# Fitting a nanobody to a nucleotidyl transferase surface

A binder that covers charged groups strips away their water and must offer something in return. This site, on a bacterial polymerase nucleotidyl transferase domain-containing protein, posed that problem by mixing acids and bases with exposed backbone and oily side chains.

Target sequence: MKSDEALERLRIHKAILARRFGVTRLALFGSTARDGAASDSDMDILVAFDGPANSKRYFGLQFYLEDLFGCPVDLVTEKALRNELRPYVEREAIYVW

Starting nanobody: QVQLVESGGGSVQAGGSLRLSCAASGRTFGIYLMAWFRQAPGKERENVAVILWRTGSQYYAESVKGRFTISRDNAKNTVYLQMNSLKPEDTAVYYCAAYTREFGGDSIFENEKYWGQGTQVTVSS

Predicted structure:
């Protein structure tokens, strides 16, 4: 899926993501953000939540996004994005909101 | 609890290759990324490569890009680091790390990070 298509779908679903899952920030990164031409490749998504996230909220969002995109999704929280992924994300992330 | 066991370290001449392995065991269901780090004498531990567990997306430090490849074998719960075109500057103890999602009742996500014991890589000129 191209990055433009992914971003548009995320923008259309913004209200649902915020209301059902408490999403406050969301960005696309990785190979889809870089060129969007890799057809069946992965979807790497950075997320922030408005409050405590439990396994239900986290995996509920992951399933929702996988259904939305029709492909596997890696959902990375901003808190987990410390020093390990920060340089890669800072170069590539396309923030939806 | 996750246990990580590295293997494949050793001594090699510059320009050579090594393949490191890291086998994960225990409660591995929460792992969402694995990474390789290295620590040279007198230096801080630095990230070398990262693999996201669900998608297999790979990320590399600039100093190793094009020479190192991180990969995984889902059936064996194992990640690999293929190291090619090795340089003396790659001499270090290499550590495998696994990051698990741990969710508490507060607003802060506390991710558990597990380390292996490390494996020595020595590259002689």
């Amino acid at each position: 899926m191209k990055s433009d298509e992914a971003l548009e779908r995320l923008r259309i679903h913004k209200a649902i993501l915020a209301r059902r899952f408490g999403v406050t920030r969301l960005a696309l990164f990785g190979s889809t953000a870089r060129d969007g031409a890799a057809s069946d490749s992965d979807m790497d998504i950075l997320v922030a939540f408005d409050g405590p996230a439990n396994s239900k909220r986290y995996f509920g969002l992951q399933f929702y996004l996988e259904d939305l995109f029709g492909c596997p999704v890696d959902l990375v929280t901003e808190k987990a994005l410390r020093n390990e992924l920060r340089p890669y994300v800072e170069r590539e992330a396309i923030y939806v909101w | 609890q996750v246990q990580l066991v590295e293997s494949g370290g050793g001594s090699v001449q510059a320009g050579g290759s090594l393949r490191l392995s890291c086998a994960a065991s225990g409660r591995t269901f929460g792992i969402y990324l694995m990474a390789w780090f290295r620590q040279a004498p007198g230096k801080e531990r630095e990230n070398v490569a990262v693999i996201l567990w669900r998608t297999g997306s790979q990320y590399y430090a600039e100093s190793v890009k094009g020479r190192f490849t991180i990969s995984r074998d889902n059936a064996k719960n194992t990640v690999y680091l293929q190291m090619n075109s090795l340089k003396p500057e790659d001499t270090a103890v290499y550590y495998c790390a696994a990051y698990t999602r741990e969710f508490g009742g507060d607003s802060i996500f506390e991710n558990e990070k597990y380390w292996g014991q490390g494996t020595q890589v020595t590259v002689s000129s």

All structures and outcomes here were computed predictions, not laboratory measurements. Each candidate was built on the template, the best design so far. Numbering is sequential along each chain rather than an antibody scheme, and residues are the nanobody's unless marked as the target's.

## The acidic strands and their surroundings

The first candidate combined Arg54Ile and Thr55Ser in the binding loop CDR2 with Ile108Glu in CDR3. Arg54 had formed a salt bridge with target Glu66, Thr55 had hydrogen-bonded to target Asp44 and Asp74, and Ile108 had lacked a steady partner. It ranked better and became the template. Ile54 packed against target Asp74, both CDR2 positions kept their backbone bonds to it, and Glu108 paired with target Lys79, perhaps offsetting the lost bridge.

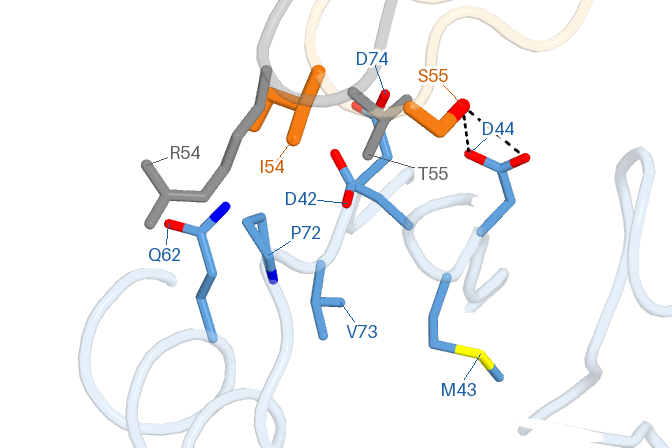
Thr55Ser and Arg54Ile near target Asp44 and Asp74, with old side chains gray, new ones orange and target residues blue. Dashes in these pictures mark polar contacts in a single prediction; the discussion ignores those that don't recur across predictions.

Next came Tyr32Ser, Asp106Leu and Glu112Thr. Tyr32, in CDR1, had rested on target Ala80 and bonded to its backbone, while the two acids had only grazed the target. Predicted affinity was far lower, and no reliable binding arrangement emerged. Losing the ring was a plausible cause.

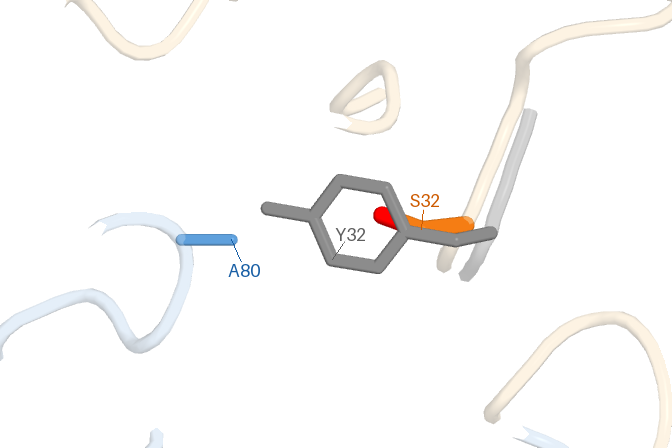
Tyr32Ser beside target Ala80.

Val50Thr and Ile54Val altered a light contact with target Leu85 and Tyr88 and the packing against target Asp74, respectively. The pair ranked worse. Val54 preserved its predecessor's contacts and Thr50 met target Leu85, but Asn47 lost its hydrogen bond to target Tyr88, possibly disturbed by the new hydroxyl.

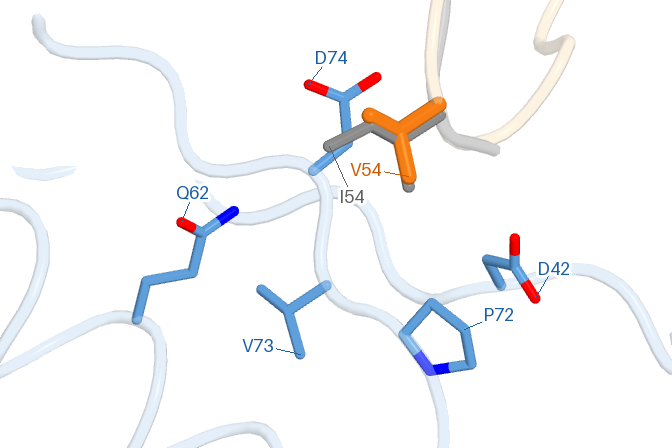
Ile54Val near target Pro72, Val73 and Asp74.

## The nonpolar patch and the flanking loops

Leu52Phe, Ser57Thr and Phe109Leu changed residues that had contacted target Phe29, Asp44 and Tyr58, respectively. The set was computed to be favorable and was carried forward. Thr57 and Leu109 kept the existing contacts, while Phe52 reached target Phe29, Asp74, Val76 and Val89. Its larger ring probably filled this mostly oily patch better.

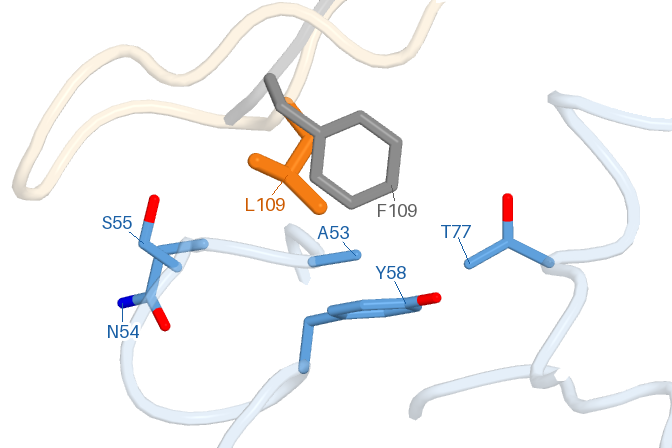
Phe109Leu near target Ala53 and Tyr58.

Ser107Gly arrived with Lys113Leu. Ser107 had brushed target Asn54 and Ser55, and Lys113 had bridged to target Glu84 while lying near positively charged target Arg82. These replacements were predicted to boost binding and joined the template. Gly107 made a backbone hydrogen bond with target Ser55, and Leu113 lay against target Arg82. Relief from repulsion may have helped outweigh the salt bridges lost at positions 113 and 108.

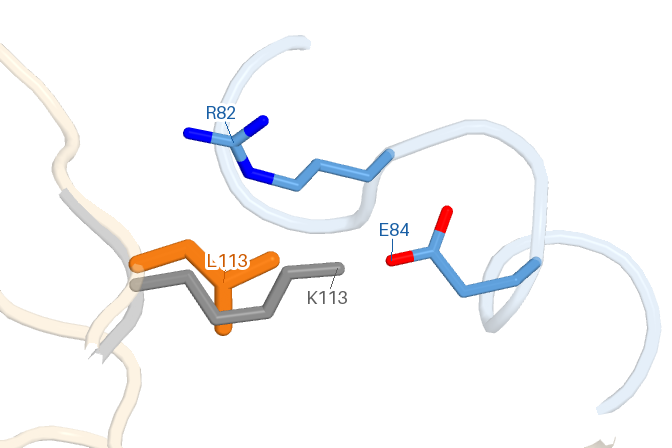
Lys113Leu beside target Arg82 and Glu84.

Another candidate carried Phe52Tyr, Thr57Glu and Arg101Gln. Phe52 had occupied the nonpolar patch, Thr57 had bonded to target Asp44, and Arg101 to target Tyr58. It ranked far worse and could not be placed with confidence. A buried hydroxyl or an acid facing another acid could have been responsible.

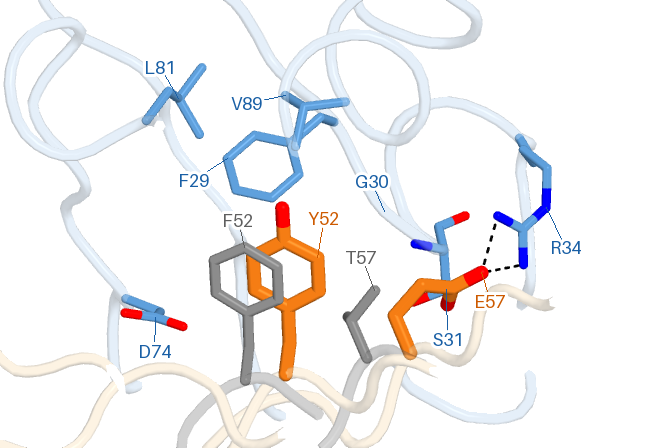
Thr57Glu and Phe52Tyr near target Phe29, Arg34 and Asp74.

Thr57Ser was paired with Leu109Lys. Thr57 had touched target Gly30 as well as Asp44, and Leu109 had held target Ala53 through packing and a backbone bond. The pair was predicted to diminish binding sharply. Ser57 kept its hydrogen bond, but the backbone bonds at positions 107 and 109 disappeared. Since serine had served in earlier templates, lysine was the likelier culprit.

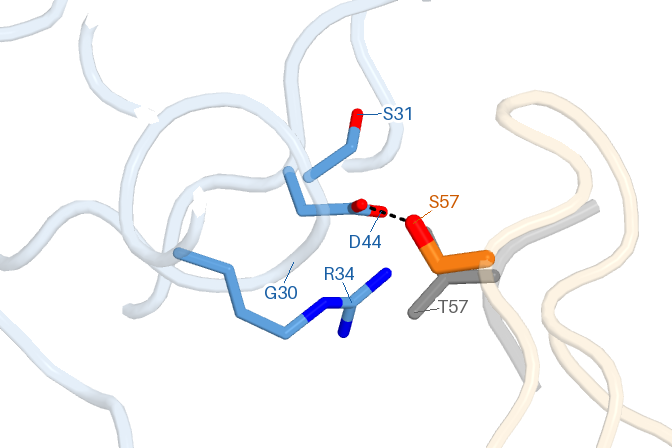
Thr57Ser near target Gly30 and Asp44.

Phe52Ile and Phe103Leu removed two rings, one from the patch around target Phe29, the other from target Asn54, Ser55, Tyr58 and Phe59. The result was computed to be strongly unfavorable, leaving no dependable complex. Smaller side chains may have left gaps despite being hydrophobic.

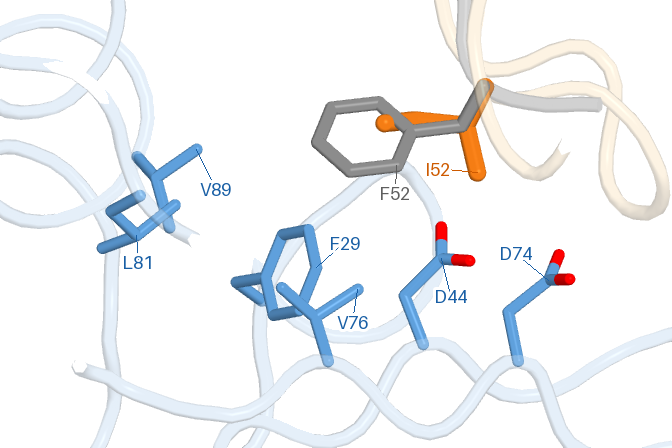
Phe52Ile among target Phe29, Val76 and Val89.

Thr57Ile and Tyr59Leu followed. Thr57 had bonded to target Asp44, while Tyr59 had lain against target Tyr88 and Val89 and bonded to target Glu92. Predicted affinity was much lower, and the nanobody's placement became uncertain. Removing both hydroxyls probably deprived two target acids of partners.

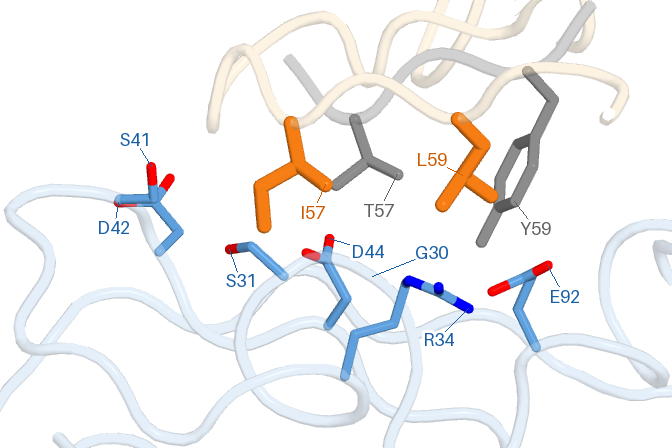
Tyr59Leu and Thr57Ile near target Asp44 and Glu92.

## The surfaces facing CDR1 and CDR3

Arg101Asn and Glu110Thr changed one residue that had packed and bonded with target Tyr58 and another with no lasting contact. They were predicted to be helpful and were kept. Asn101 retained the hydrogen bond, and Thr110 remained unengaged. Elsewhere, Ile54 gained packing with target Pro72 and Val73, and Asn111 bonded to the backbone of target Ala80. The local contacts did not explain the gain.

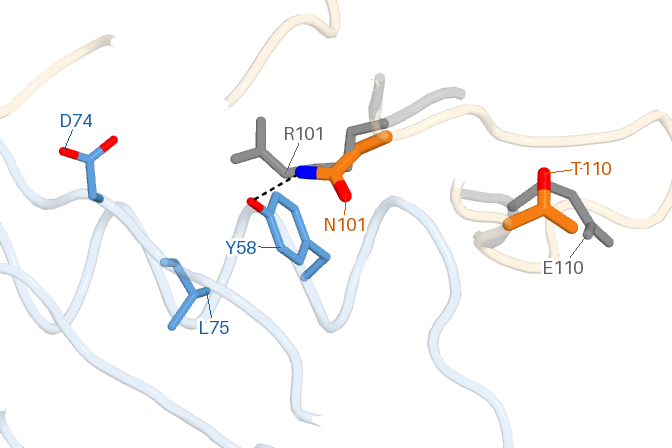
Arg101Asn and Glu110Thr, with target Tyr58, Asp74 and Leu75.

Leu33Phe, Phe52Tyr and Tyr99Phe were tried together. Leu33 had touched target Leu85, Phe52 had covered target Phe29 and Val76, and Tyr99 had bonded to target Glu84. This candidate ranked far worse, with no trustworthy arrangement. Crowding at 33, an added hydroxyl at 52 and a missing one at 99 were all possible causes.

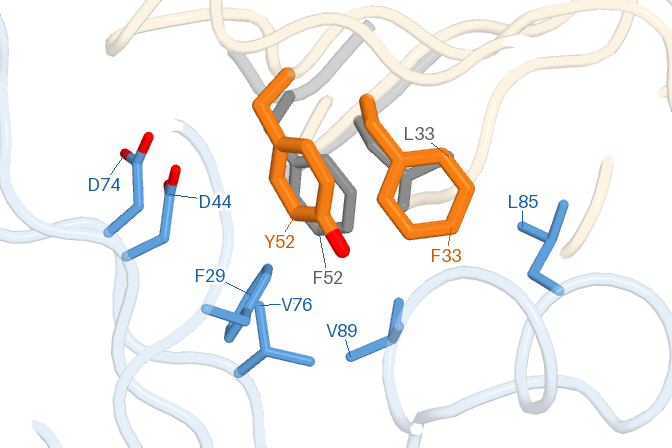
Phe52Tyr and Leu33Phe near target Phe29, Val76 and Leu85.

Tyr32Gly and Leu113Glu replaced the ring on target Ala80 and the leucine on target Arg82. They were predicted to be very harmful. Glu113 did form a salt bridge with target Arg82, but Gly32 scarcely reached the target, and Tyr99 lost its bond to target Glu84. One new charge pair apparently could not repay those losses.

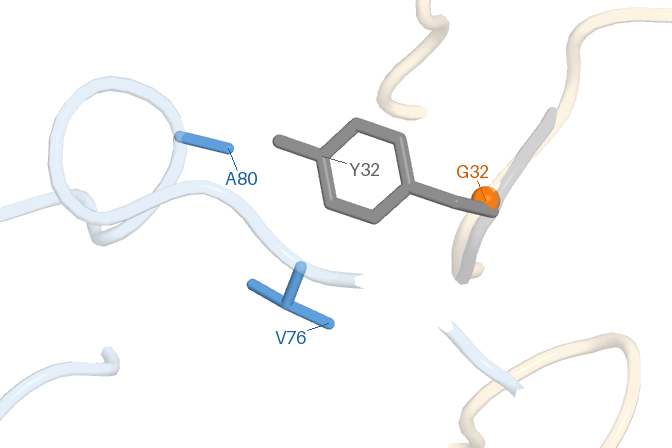
Tyr32Gly near target Val76 and Ala80.

Phe52Ser accompanied Tyr99Ile. Phe52 had sat on the nonpolar patch, and Tyr99 had engaged target Arg82, Glu84 and Leu85. Predicted affinity fell steeply, and no convincing complex remained, plausibly because two separate patches lost their rings at once.

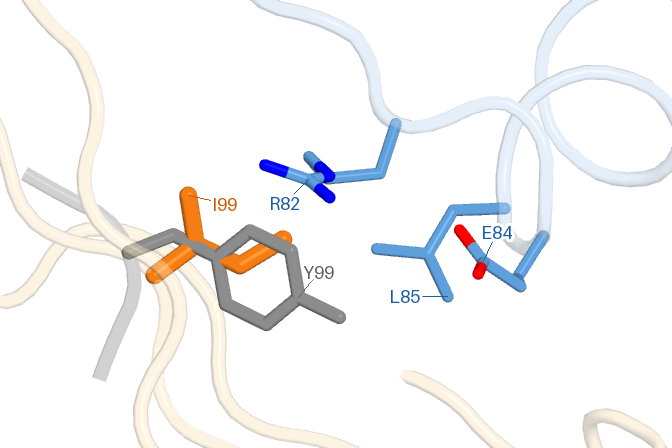
Tyr99Ile beside target Arg82, Glu84 and Leu85.

Tyr32Phe removed the hydroxyl that had bonded to target Ala80, while Gly107Asp added a side chain where glycine had by then only skimmed target residues 53 to 55. Predicted affinity was higher, making this the template. Phe32 packed against target Val76 and Ala80, suggesting that the ring mattered more than its hydroxyl. Asp107 bonded to both backbone and side chain of target Ser55, which may have steadied CDR3.

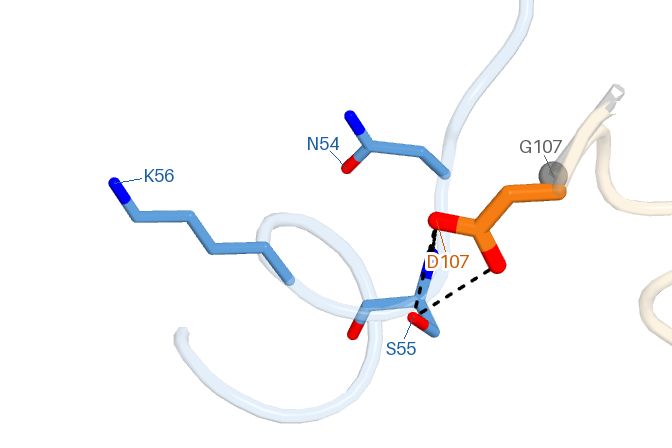
Gly107Asp near target Asn54, Ser55 and Lys56.

## The rim around target Gly30

Phe52Leu, Tyr59Asn and Leu109Ile came next. Phe52 had covered the nonpolar patch, Tyr59 had bonded to target Gly30 and Glu92, and Leu109 had contacted target Ala53 and Tyr58. The trio was computed to be highly unfavorable and yielded no secure placement. Reduced packing was a likely cause, though no single replacement could be blamed.

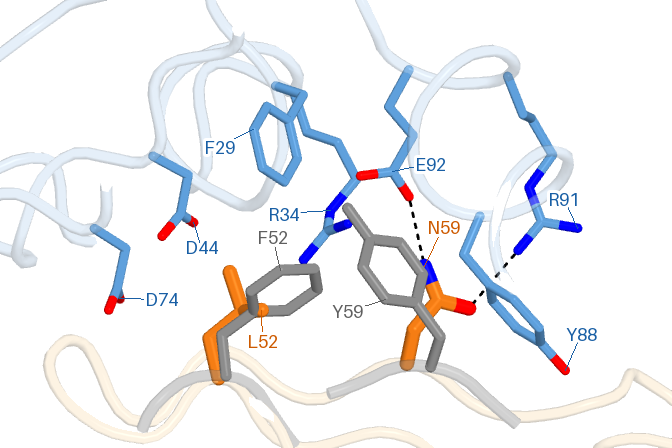
Tyr59Asn and Phe52Leu near target Phe29, Tyr88 and Glu92.

Phe32Ile and Thr57Gln changed the ring against target Val76 and Ala80 and the hydroxyl bonded to target Asp44. The candidate ranked worse. Ile32 made only glancing contacts, and Gln57 bonded to target Ser31 and Arg34 instead of the acid. Those new bonds seemingly did not make up for what was lost.

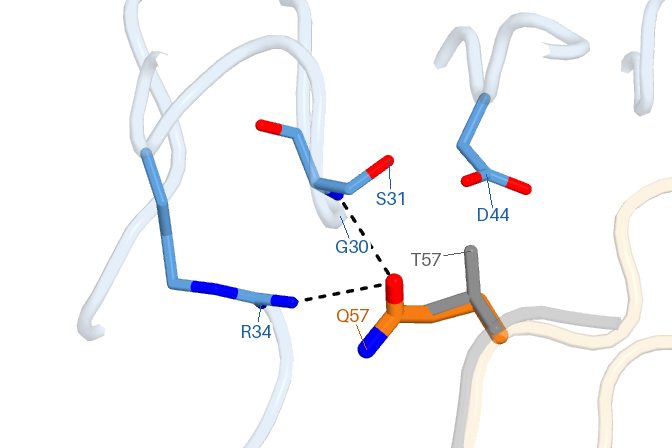
Thr57Gln near target Ser31, Arg34 and Asp44.

## What this target wants from a binder

The best design was the template completed by Tyr32Phe and Gly107Asp, which ranked far better than the start. It also carried Leu52Phe, Arg54Ile, Thr55Ser, Ser57Thr, Arg101Asn, Ile108Glu, Phe109Leu, Glu110Thr and Lys113Leu.

Final sequence: QVQLVESGGGSVQAGGSLRLSCAASGRTFGIFLMAWFRQAPGKERENVAVIFWISGTQYYAESVKGRFTISRDNAKNTVYLQMNSLKPEDTAVYYCAAYTNEFGGDDELTNELYWGQGTQVTVSS

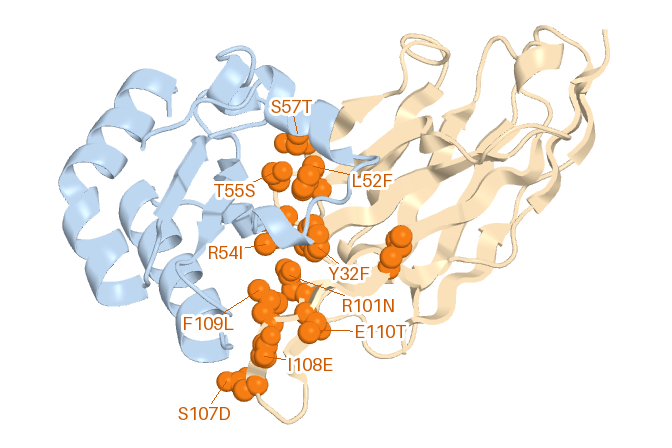
The final complex, with the target pale blue, the nanobody pale orange and side chains that differ from the start as orange spheres.

Because replacements came in groups, preferences at single positions remained inferences. The predictions favored phenylalanine at 32, 52 and 103 against largely nonpolar surfaces. They favored hydroxyls facing the target's acids: small ones at 55 and 57 for target Asp44, and tyrosines at 59 and 99 for target Glu92 and Glu84. Leucine suited 109 and 113, aspartate suited 107, and backbone bonds tied CDR2 to target Asp74 and CDR3 to target Ala53.

The predictions disfavored candidates that removed those rings, put tyrosine at 52 or lysine at 109, or gave up the small hydroxyl side chain at 57. A new salt bridge or hydrogen bond offered no guarantee of higher predicted affinity when established packing was lost alongside it.